The target is tRNA nucleotidyltransferase from Photobacterium.

Target sequence: MTADKVIQIYSLFQQSAITVWIDGGWGIDALLGQQTRNHSDLDIVIQVHDVEKAIHILQEKGYMKQAEANVGDHNFVMIGDTDQIDFHVICFDDDGKGIYGPPDKNVFYPDYAFGHSGEIKGLTVNCISPQYQLESHSGYALRPCDFLDTQRLCEEFQLPVPCWLEPLS

Starting binder sequence: MSEERRREQQMIEEQMEKNFRARLKMLKEELEYLKKSGASEEAIQETENKINHLIHRYEHGLRKVEREFR

Predicted structure:
């Protein structure tokens, strides 16, 4: 997933009035204002009412929704020739939380996850916030790139270094 | 897929499971402490939300690893 591809996809969604927030590794690089490493995929957060149109746009660009065991409609991948796009589907509640998945699980993006922007090759893009990016990396196995991503994020935004990252400081 | 790639995938998944189990244990112990100490429903719900979020992120991470090694 190249920076030029991210810009192309994001701009197509903007032109179609589809709001997305860049998440994951590209989201962190966008917040930092520079590409720090290669990325195999693009993670996007998108509202449920925009999903069908977004899939259609990406199908016209040669992406195909991957057929998987029923993991729910809120998280799926669209596979391209050399890259992939990972969809995180939300529905905003009255408190500004992005409800993510089955309502009875109460998994959500908090309100402070939204309202941030970053830059990819001069394009301003909506991003998941630095604070929520850091919180969402806690408690699972981090690849070497995930540790580096979160370290860069803490340094750039002066975030408190979490305990699961302290042995690397 | 080569045997080296299968071993690499297994090592990553084993590390992810180990970290998941350790973090889950910590959150479950925190939840029990909050319930025993008479914490507010909001504090209890917040910790329950962290547990559900952790499970979701772990499951999603496993799917990402499986796609990477296909």

All structures and outcomes described here come from computational prediction, and none has been tested experimentally.

## Variant 1: Q15V and K64Y

In the binder's first helix, Q15 only grazes target A141, while K64 in its second helix forms salt bridges with target D41 and D43. Changing them to valine and tyrosine gives a variant that ranks far worse than the starting design, which is retained. No reliable binding mode emerges. A plausible cause is the loss of a positive charge beside the aspartates, although the valine may also contribute.

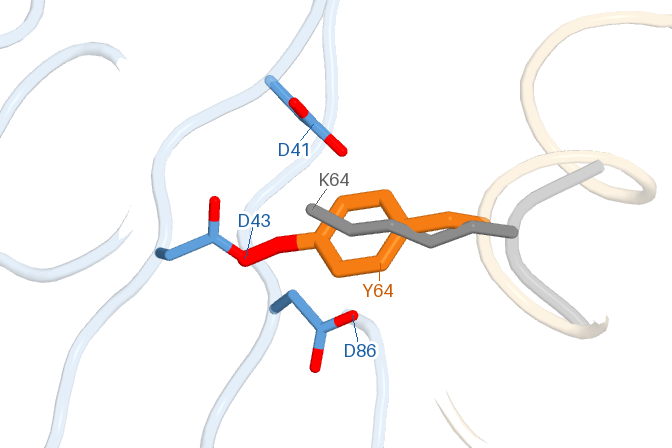
K64Y is shown near target D41, D43 and D86, with the old side chain in gray, the new one in orange and target residues in blue. These views use one predicted model apiece and draw its polar contacts as dashes; the text goes by what most predictions agree on, which may be fewer bonds.

## Variant 2: M16L and H53L

Leucine replaces both binder M16, which rests against target A141, and H53 in the second helix, which lies on target V107. The variant ranks worse and is set aside. Its placement on the target is uncertain. Leucine can match neither the flexible reach of methionine nor the flat, polar ring of histidine, and either difference could matter.

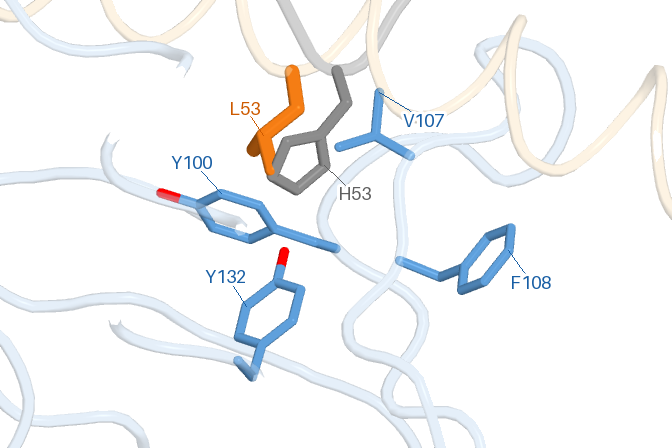
H53L is shown with target Y100, V107, F108 and Y132.

## Variant 3: F20L and R57Y

Binder F20 lightly brushes target G139. Binder R57 donates hydrogen bonds to target Y132 and the S136 backbone, and leans against S136 and Y140. With leucine and tyrosine in their places, the design ranks worse, so neither is kept. The predicted complex is too uncertain to show whether the tyrosine fits poorly or the smaller leucine is responsible.

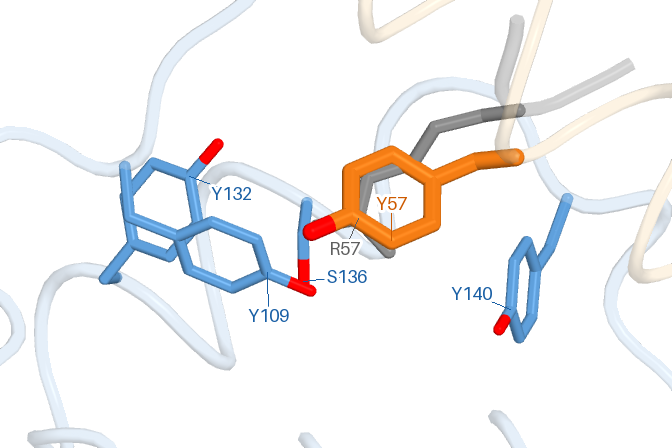
R57Y is shown among target Y109, Y132, S136 and Y140.

## Variant 4: Q15E and R67Q

Q15E adds a negative charge at the binder's marginal contact with target A141. R67Q neutralizes a residue near the end of the second helix that pairs with target E68 and lies against V77. This combination ranks worse, leaving the starting design in place. No dependable pose is found. Both changes make the binder more negative, which may be unhelpful against a target with an acidic patch.

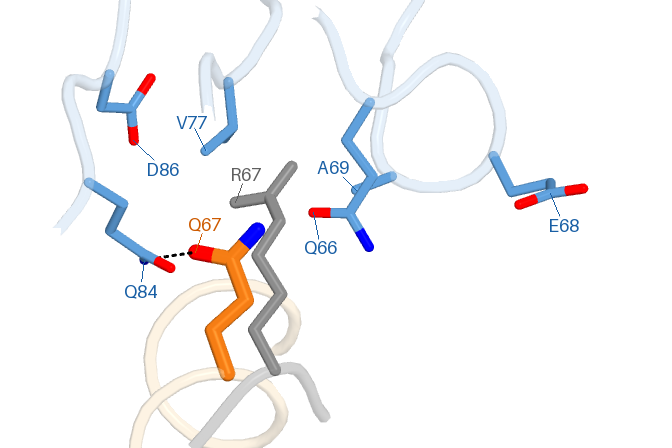
R67Q is shown near target E68, V77, Q84 and D86.

## Variant 5: N19S and Q45E

Binder N19, in the first helix, sits against target Y140 and A141, whereas Q45, in the second, hardly reaches target N106. Serine and glutamate at these positions rank better, and the variant becomes the best design so far.

S19 keeps both neighbors and adds a hydrogen bond to the A141 backbone, while E45 stays peripheral. Binder I12 now meets target L168, and Q15 hydrogen-bonds to target S169, although R57 loses its contact with Y140 and its bond to the S136 backbone. The smaller residue at 19 probably lets the first helix settle closer, but the two changes are not tested separately.

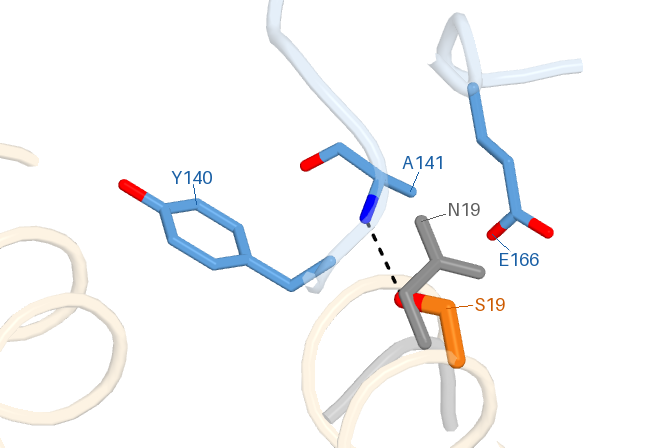
N19S is shown beside target Y140, A141 and E166.

## Variant 6: V65S and R67Y

Binder V65, which skims target R143, becomes serine. Binder R67, now lying on target V77 and paired with D86, becomes tyrosine. The result ranks far worse than the best design so far and is discarded. Without a credible pose the cause is open: a rigid ring may fit badly at 67, or serine may weaken the helix.

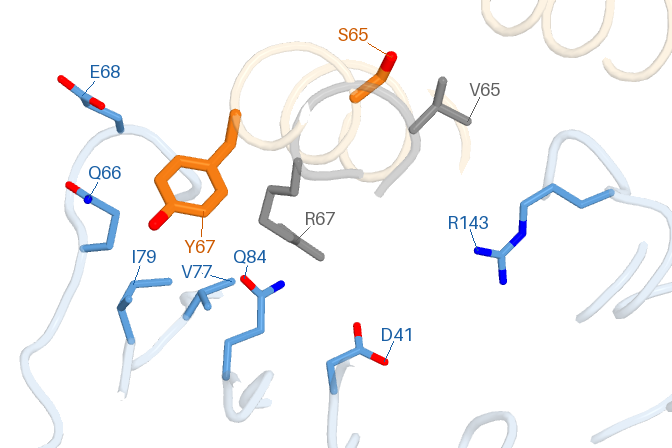
R67Y and V65S are shown with target residues including D41, V77, Q84 and R143.

## Variant 7: Q15H and N52R

Binder Q15 touches target L168 and hydrogen-bonds to the side chain and backbone of S169. In the second helix, N52 bonds to the backbone of target K105. Histidine and arginine here rank far worse and are not adopted. The binder has no well-defined position on the target. Arginine would bring a positive charge close to K105, and histidine may not reproduce the reach of glutamine.

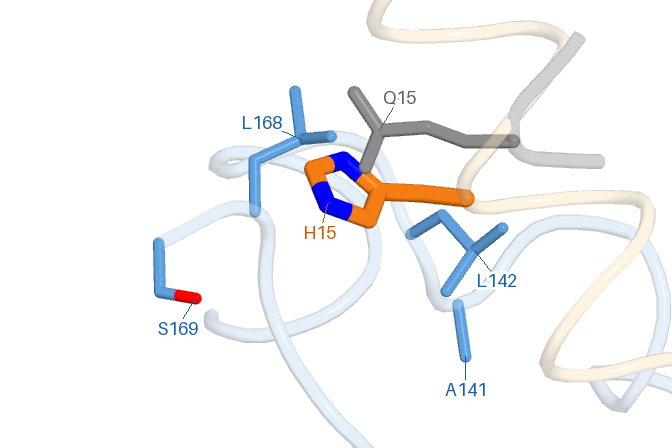
Q15H is shown near target A141, L142, L168 and S169.

## Variant 8: Q15D and N52Y

The same binder residues, Q15 at target L168 and S169 and N52 at target K105, now become aspartate and tyrosine. The ranking is about the same, so the best design so far stands.

The shorter D15 retains only a faint contact with A141, and Y52 rests against K105 without the hydrogen bond. Binder I12 leaves L168, and binder K64 comes close to the like-charged target R143. The original hydrogen bonds at 15 and 52 therefore seem dispensable, unless the tyrosine's packing offsets their loss.

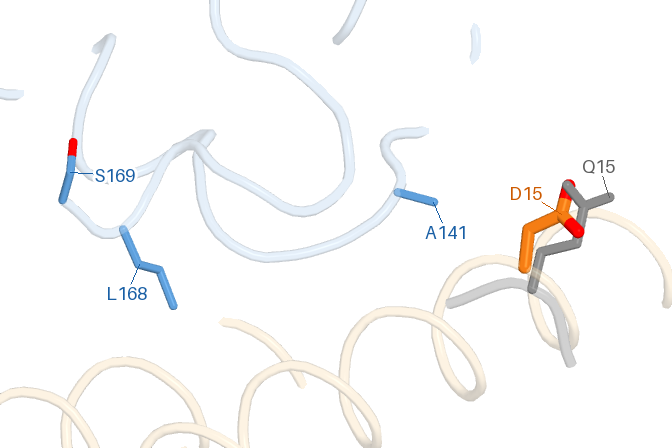
Q15D is shown with target A141, L168 and S169.

## Variant 9: R57W and R67F

Aromatic residues replace binder R57, which touches target S136 and bonds to the E135 backbone, and R67, which contacts target V77 and D86. The variant ranks worse and is not carried forward.

W57 spreads across target Y100, Y109, Y132, S136, G139 and Y140, hydrogen-bonding to Y132, while F67 lies on Q84 with no salt bridge. The binder shifts, bringing M16 onto target A141 but drawing I12 and Q15 away from L168. Tryptophan may be too bulky to fit without disturbing the rest of the interface, though F67 could share the blame.

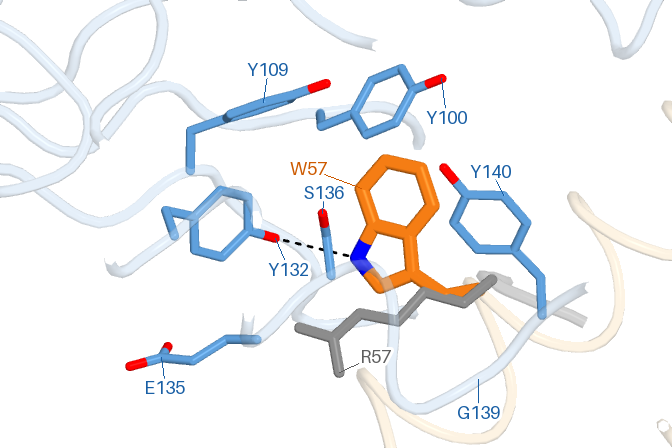
R57W is shown among target Y100, Y109, Y132, S136 and Y140.

## Variant 10: M16I and H53L

Isoleucine replaces binder M16, now against target Y140. Leucine replaces H53, which lies on target V107 and F108 and hydrogen-bonds to the F108 backbone. This pair ranks far worse and is dropped, with no trustworthy pose predicted. Leucine cannot make that hydrogen bond, which may explain why H53L again accompanies a decline. However, both variants also alter M16.

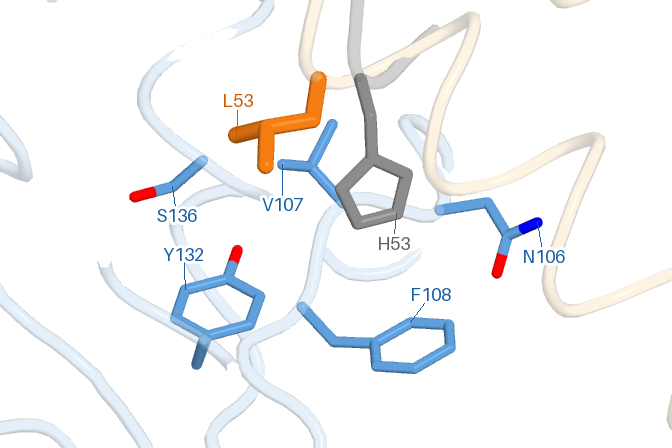
H53L is shown near target N106, V107, F108 and Y132.

## Variant 11: R57F and G61A

Binder R57, at target E135 and S136, becomes phenylalanine. One helical turn along, G61, only just in reach of target Y140, becomes alanine. Together they rank far better, giving a new best design so far.

F57 nestles against target Y132, E135, S136 and Y140, and A61 also meets Y140, which loses contact with binder M16 and Y58. Phenylalanine probably suits this tyrosine-lined site by offering a nonpolar ring without tryptophan's bulk or tyrosine's hydroxyl. Alanine adds a small packing surface and favors a helix more than glycine does, so both changes may help.

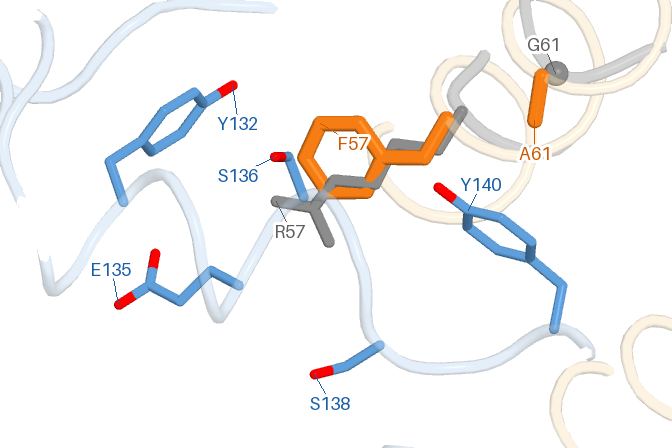
R57F and G61A are shown with target Y132, E135, S136 and Y140.

## Variant 12: H60F and V65F

Binder H60 hydrogen-bonds to target D86 and sits against H88, while V65 has only a glancing contact with target R143. Phenylalanine at both positions ranks far worse, and the changes are rejected. The docking becomes unreliable. A nonpolar ring at 60 could leave D86 covered without a polar partner, although crowding at 65 is also possible.

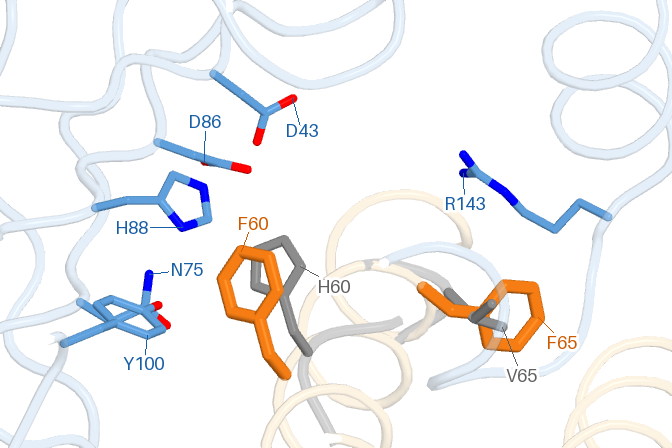
H60F and V65F are shown with target residues including D43, D86, H88 and R143.

## Variant 13: S19N and F57R

Two binder positions return to their starting residues: S19, which touches target Y140 and A141 and bonds to the A141 backbone, and F57, which lies among target Y132, E135, S136 and Y140. The variant ranks far worse, so serine and phenylalanine stay.

N19 only skirts target G139, L142 and L168, and R57 bonds to Y132 and touches Y140. Binder N49 gains packing with target N106, but I12 loses L168 and Q15 loses its bonds to S169. Since A61 is still present, the alanine appears insufficient to sustain the earlier gains by itself.

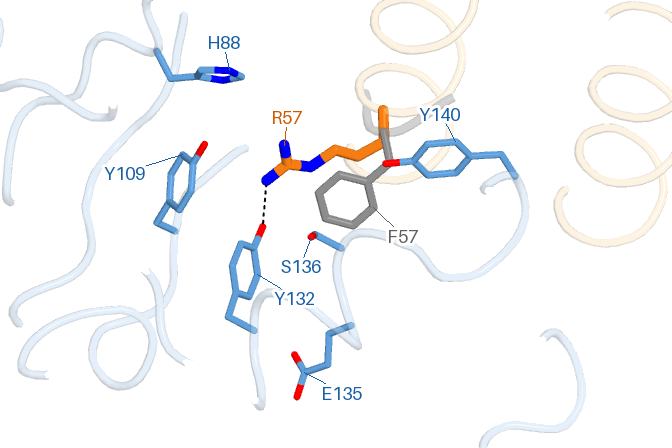
F57R is shown among target H88, Y109, Y132, S136 and Y140.

## Variant 14: F20Y and R67V

Tyrosine replaces binder F20, in loose contact with target G139 and Y140. Valine replaces R67, which lies on target V77 and forms salt bridges with D41 and D86. The design ranks far worse and is abandoned. No convincing complex is predicted. Valine removes the salt bridges and is a poor helix former, but the added hydroxyl at 20 cannot be excluded as a cause.

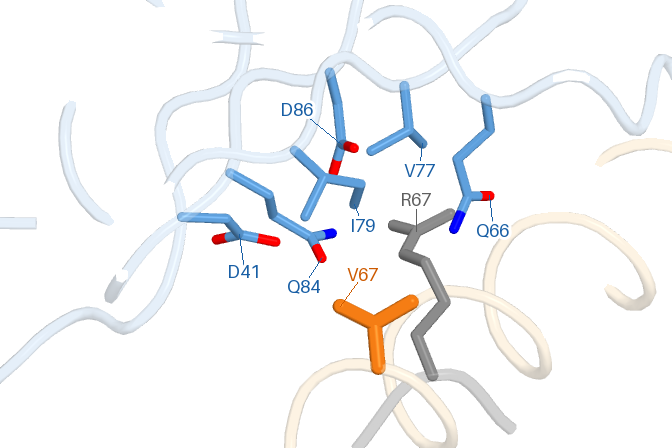
R67V is shown near target D41, V77, Q84 and D86.

## Variant 15: N49M and R67L

Binder N49, hydrogen-bonded to target N106, becomes methionine, and R67, at target D41, V77 and D86, becomes leucine. There is little change in rank, and the best design so far is retained.

M49 rests on target F108, while L67 merely brushes Q84. Binder R63 now forms a salt bridge with D86, and H60 loses its bond to that residue. The charge at 67 thus seems replaceable, perhaps because another arginine takes over and leucine preserves the helix.

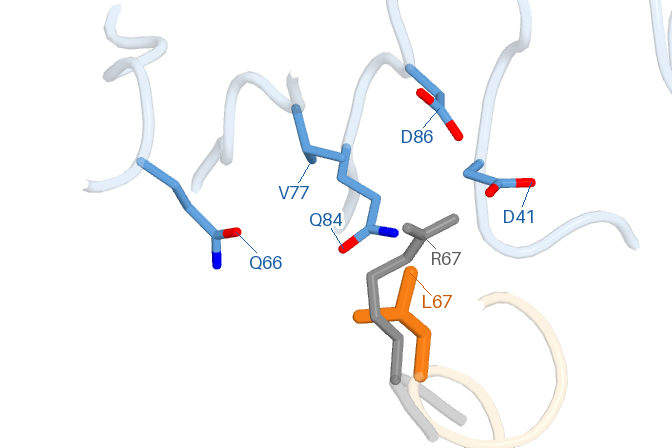
R67L is shown with target D41, V77, Q84 and D86.

## Variant 16: Q15E and E45K

Glutamate replaces binder Q15, at target L168 and S169, and lysine replaces E45, which has no persistent target contact. The variant ranks about level with the best design so far and is not adopted.

E15 preserves the contact with L168 and the hydrogen bonds to S169, K45 stays clear of the target, and binder R67 gains a salt bridge with target E68. Glutamate's similar shape probably explains its fit, and the charge at 45 appears to matter little.

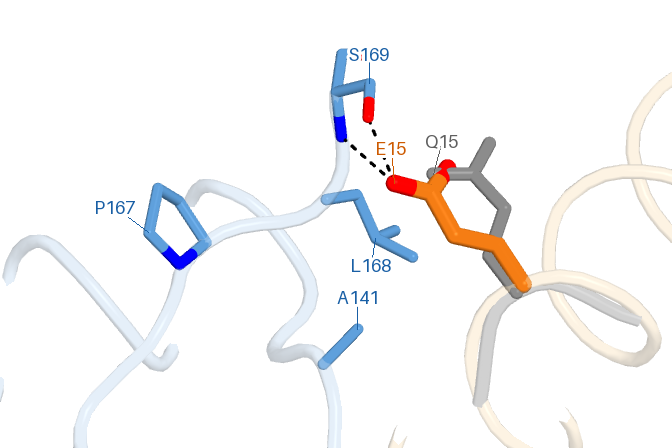
Q15E is shown near target A141, P167, L168 and S169.

## Variant 17: S19A and F20H

Binder S19, against target Y140 and A141 and bonded to the A141 backbone, becomes alanine. Its neighbor F20, at the fringe of target G139 and Y140, becomes histidine. This variant ranks better and takes over as the best design so far.

A19 keeps the packing without the hydrogen bond, suggesting that small size is what matters there. H20 lies against G139 and bonds to its backbone, which phenylalanine cannot do. Binder I12, M16 and L54 also gain contacts with target R143, Y140 and S138, respectively. The pair seems to improve the fit along this target loop.

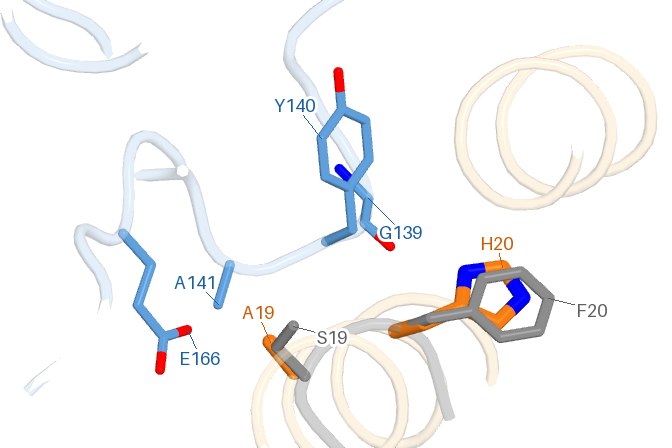
S19A and F20H are shown beside target G139, Y140, A141 and E166.

## Variant 18: A61S and R63Y

Serine replaces binder A61, against target Y140, and tyrosine replaces R63, which lies on target V71 and hydrogen-bonds to N75. The outcome is a far worse rank, and neither change is kept. The binder's placement is doubtful. A hydroxyl may be unwelcome in the close contact at 61, or tyrosine may lack the flexibility needed at 63.

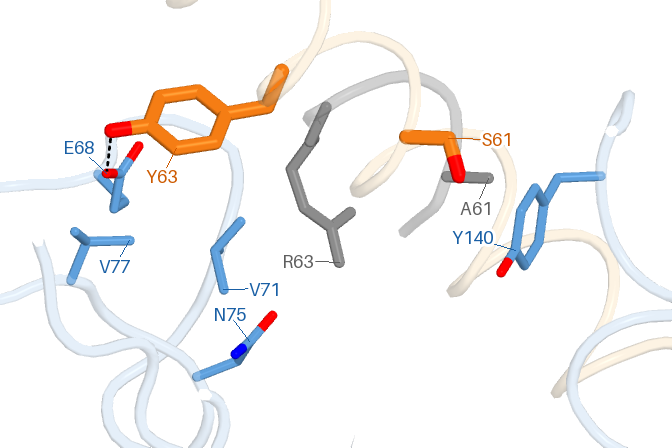
R63Y and A61S are shown with target V71, N75, V77 and Y140.

## Variant 19: L54A and H56Q

Binder L54, against target S138 and G139, is shortened to alanine, and H56, against target Y100 and V107, becomes glutamine. The rank is essentially unchanged, so the best design so far remains.

A54 keeps only a slight contact with G139, whereas Q56 retains both of the histidine's neighbors. Binder M16 leaves target Y140, and N49 loses its bond to target N106. These losses apparently cost little, suggesting some freedom at both changed positions.

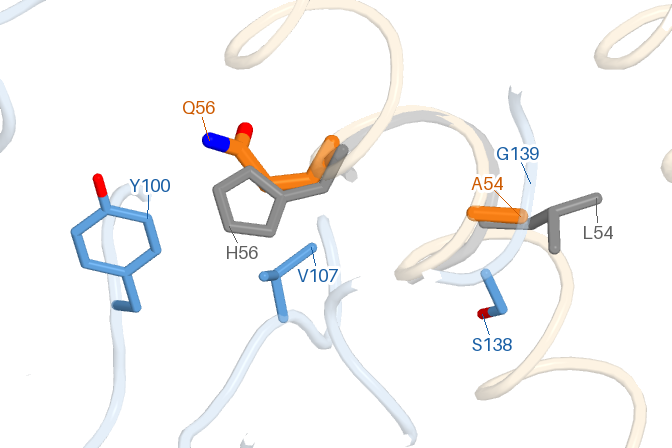
H56Q and L54A are shown with target Y100, V107, S138 and G139.

## What the target favors

The best design overall is variant 17, which carries N19A, F20H, Q45E, R57F and G61A. It ranks far better than the starting design, and its interface is predicted with confidence.

Final binder sequence: MSEERRREQQMIEEQMEKAHRARLKMLKEELEYLKKSGASEEAIEETENKINHLIHFYEHALRKVEREFR

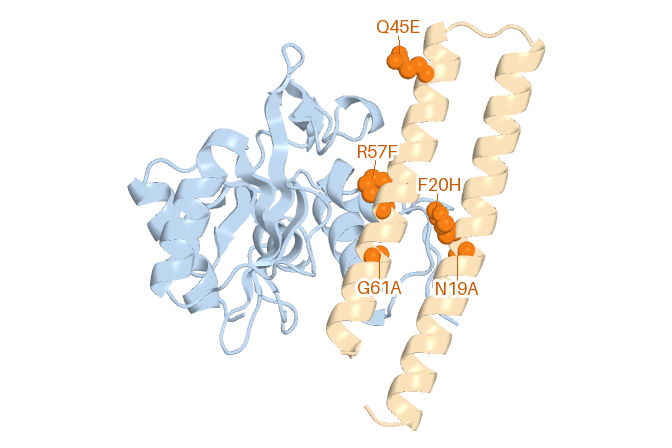
The final complex is shown with the target in pale blue, the binder in pale orange and side chains that differ from the start as orange spheres.

The predictions favor a close fit around target Y132 to A141. On the binder, this means phenylalanine at 57, alanine at 61, a small residue at 19 and a histidine at 20 that can bond to the G139 backbone. Because changes come in pairs, their individual contributions remain inferences.

The predictions also favor keeping polar partners along the second helix: binder H53 at the target F108 backbone, H60 at D86, R63 at N75 and K64 at D41 and D43. Binder R67 adds a salt bridge, although leucine is tolerated there alongside M49. Binder positions 15, 45, 49, 52, 54 and 56 accept some substitutions without improvement.

The changes to avoid are those that accompany poorer ranks: tryptophan, tyrosine or a return to arginine at binder position 57, a return to asparagine at 19, branched replacements for M16 and H53, and aromatic residues at 60, 63, 64 or 67. In these predictions, the target favors a snug, modestly sized nonpolar contact beside Y140, with polar and positive side chains facing its acidic patch.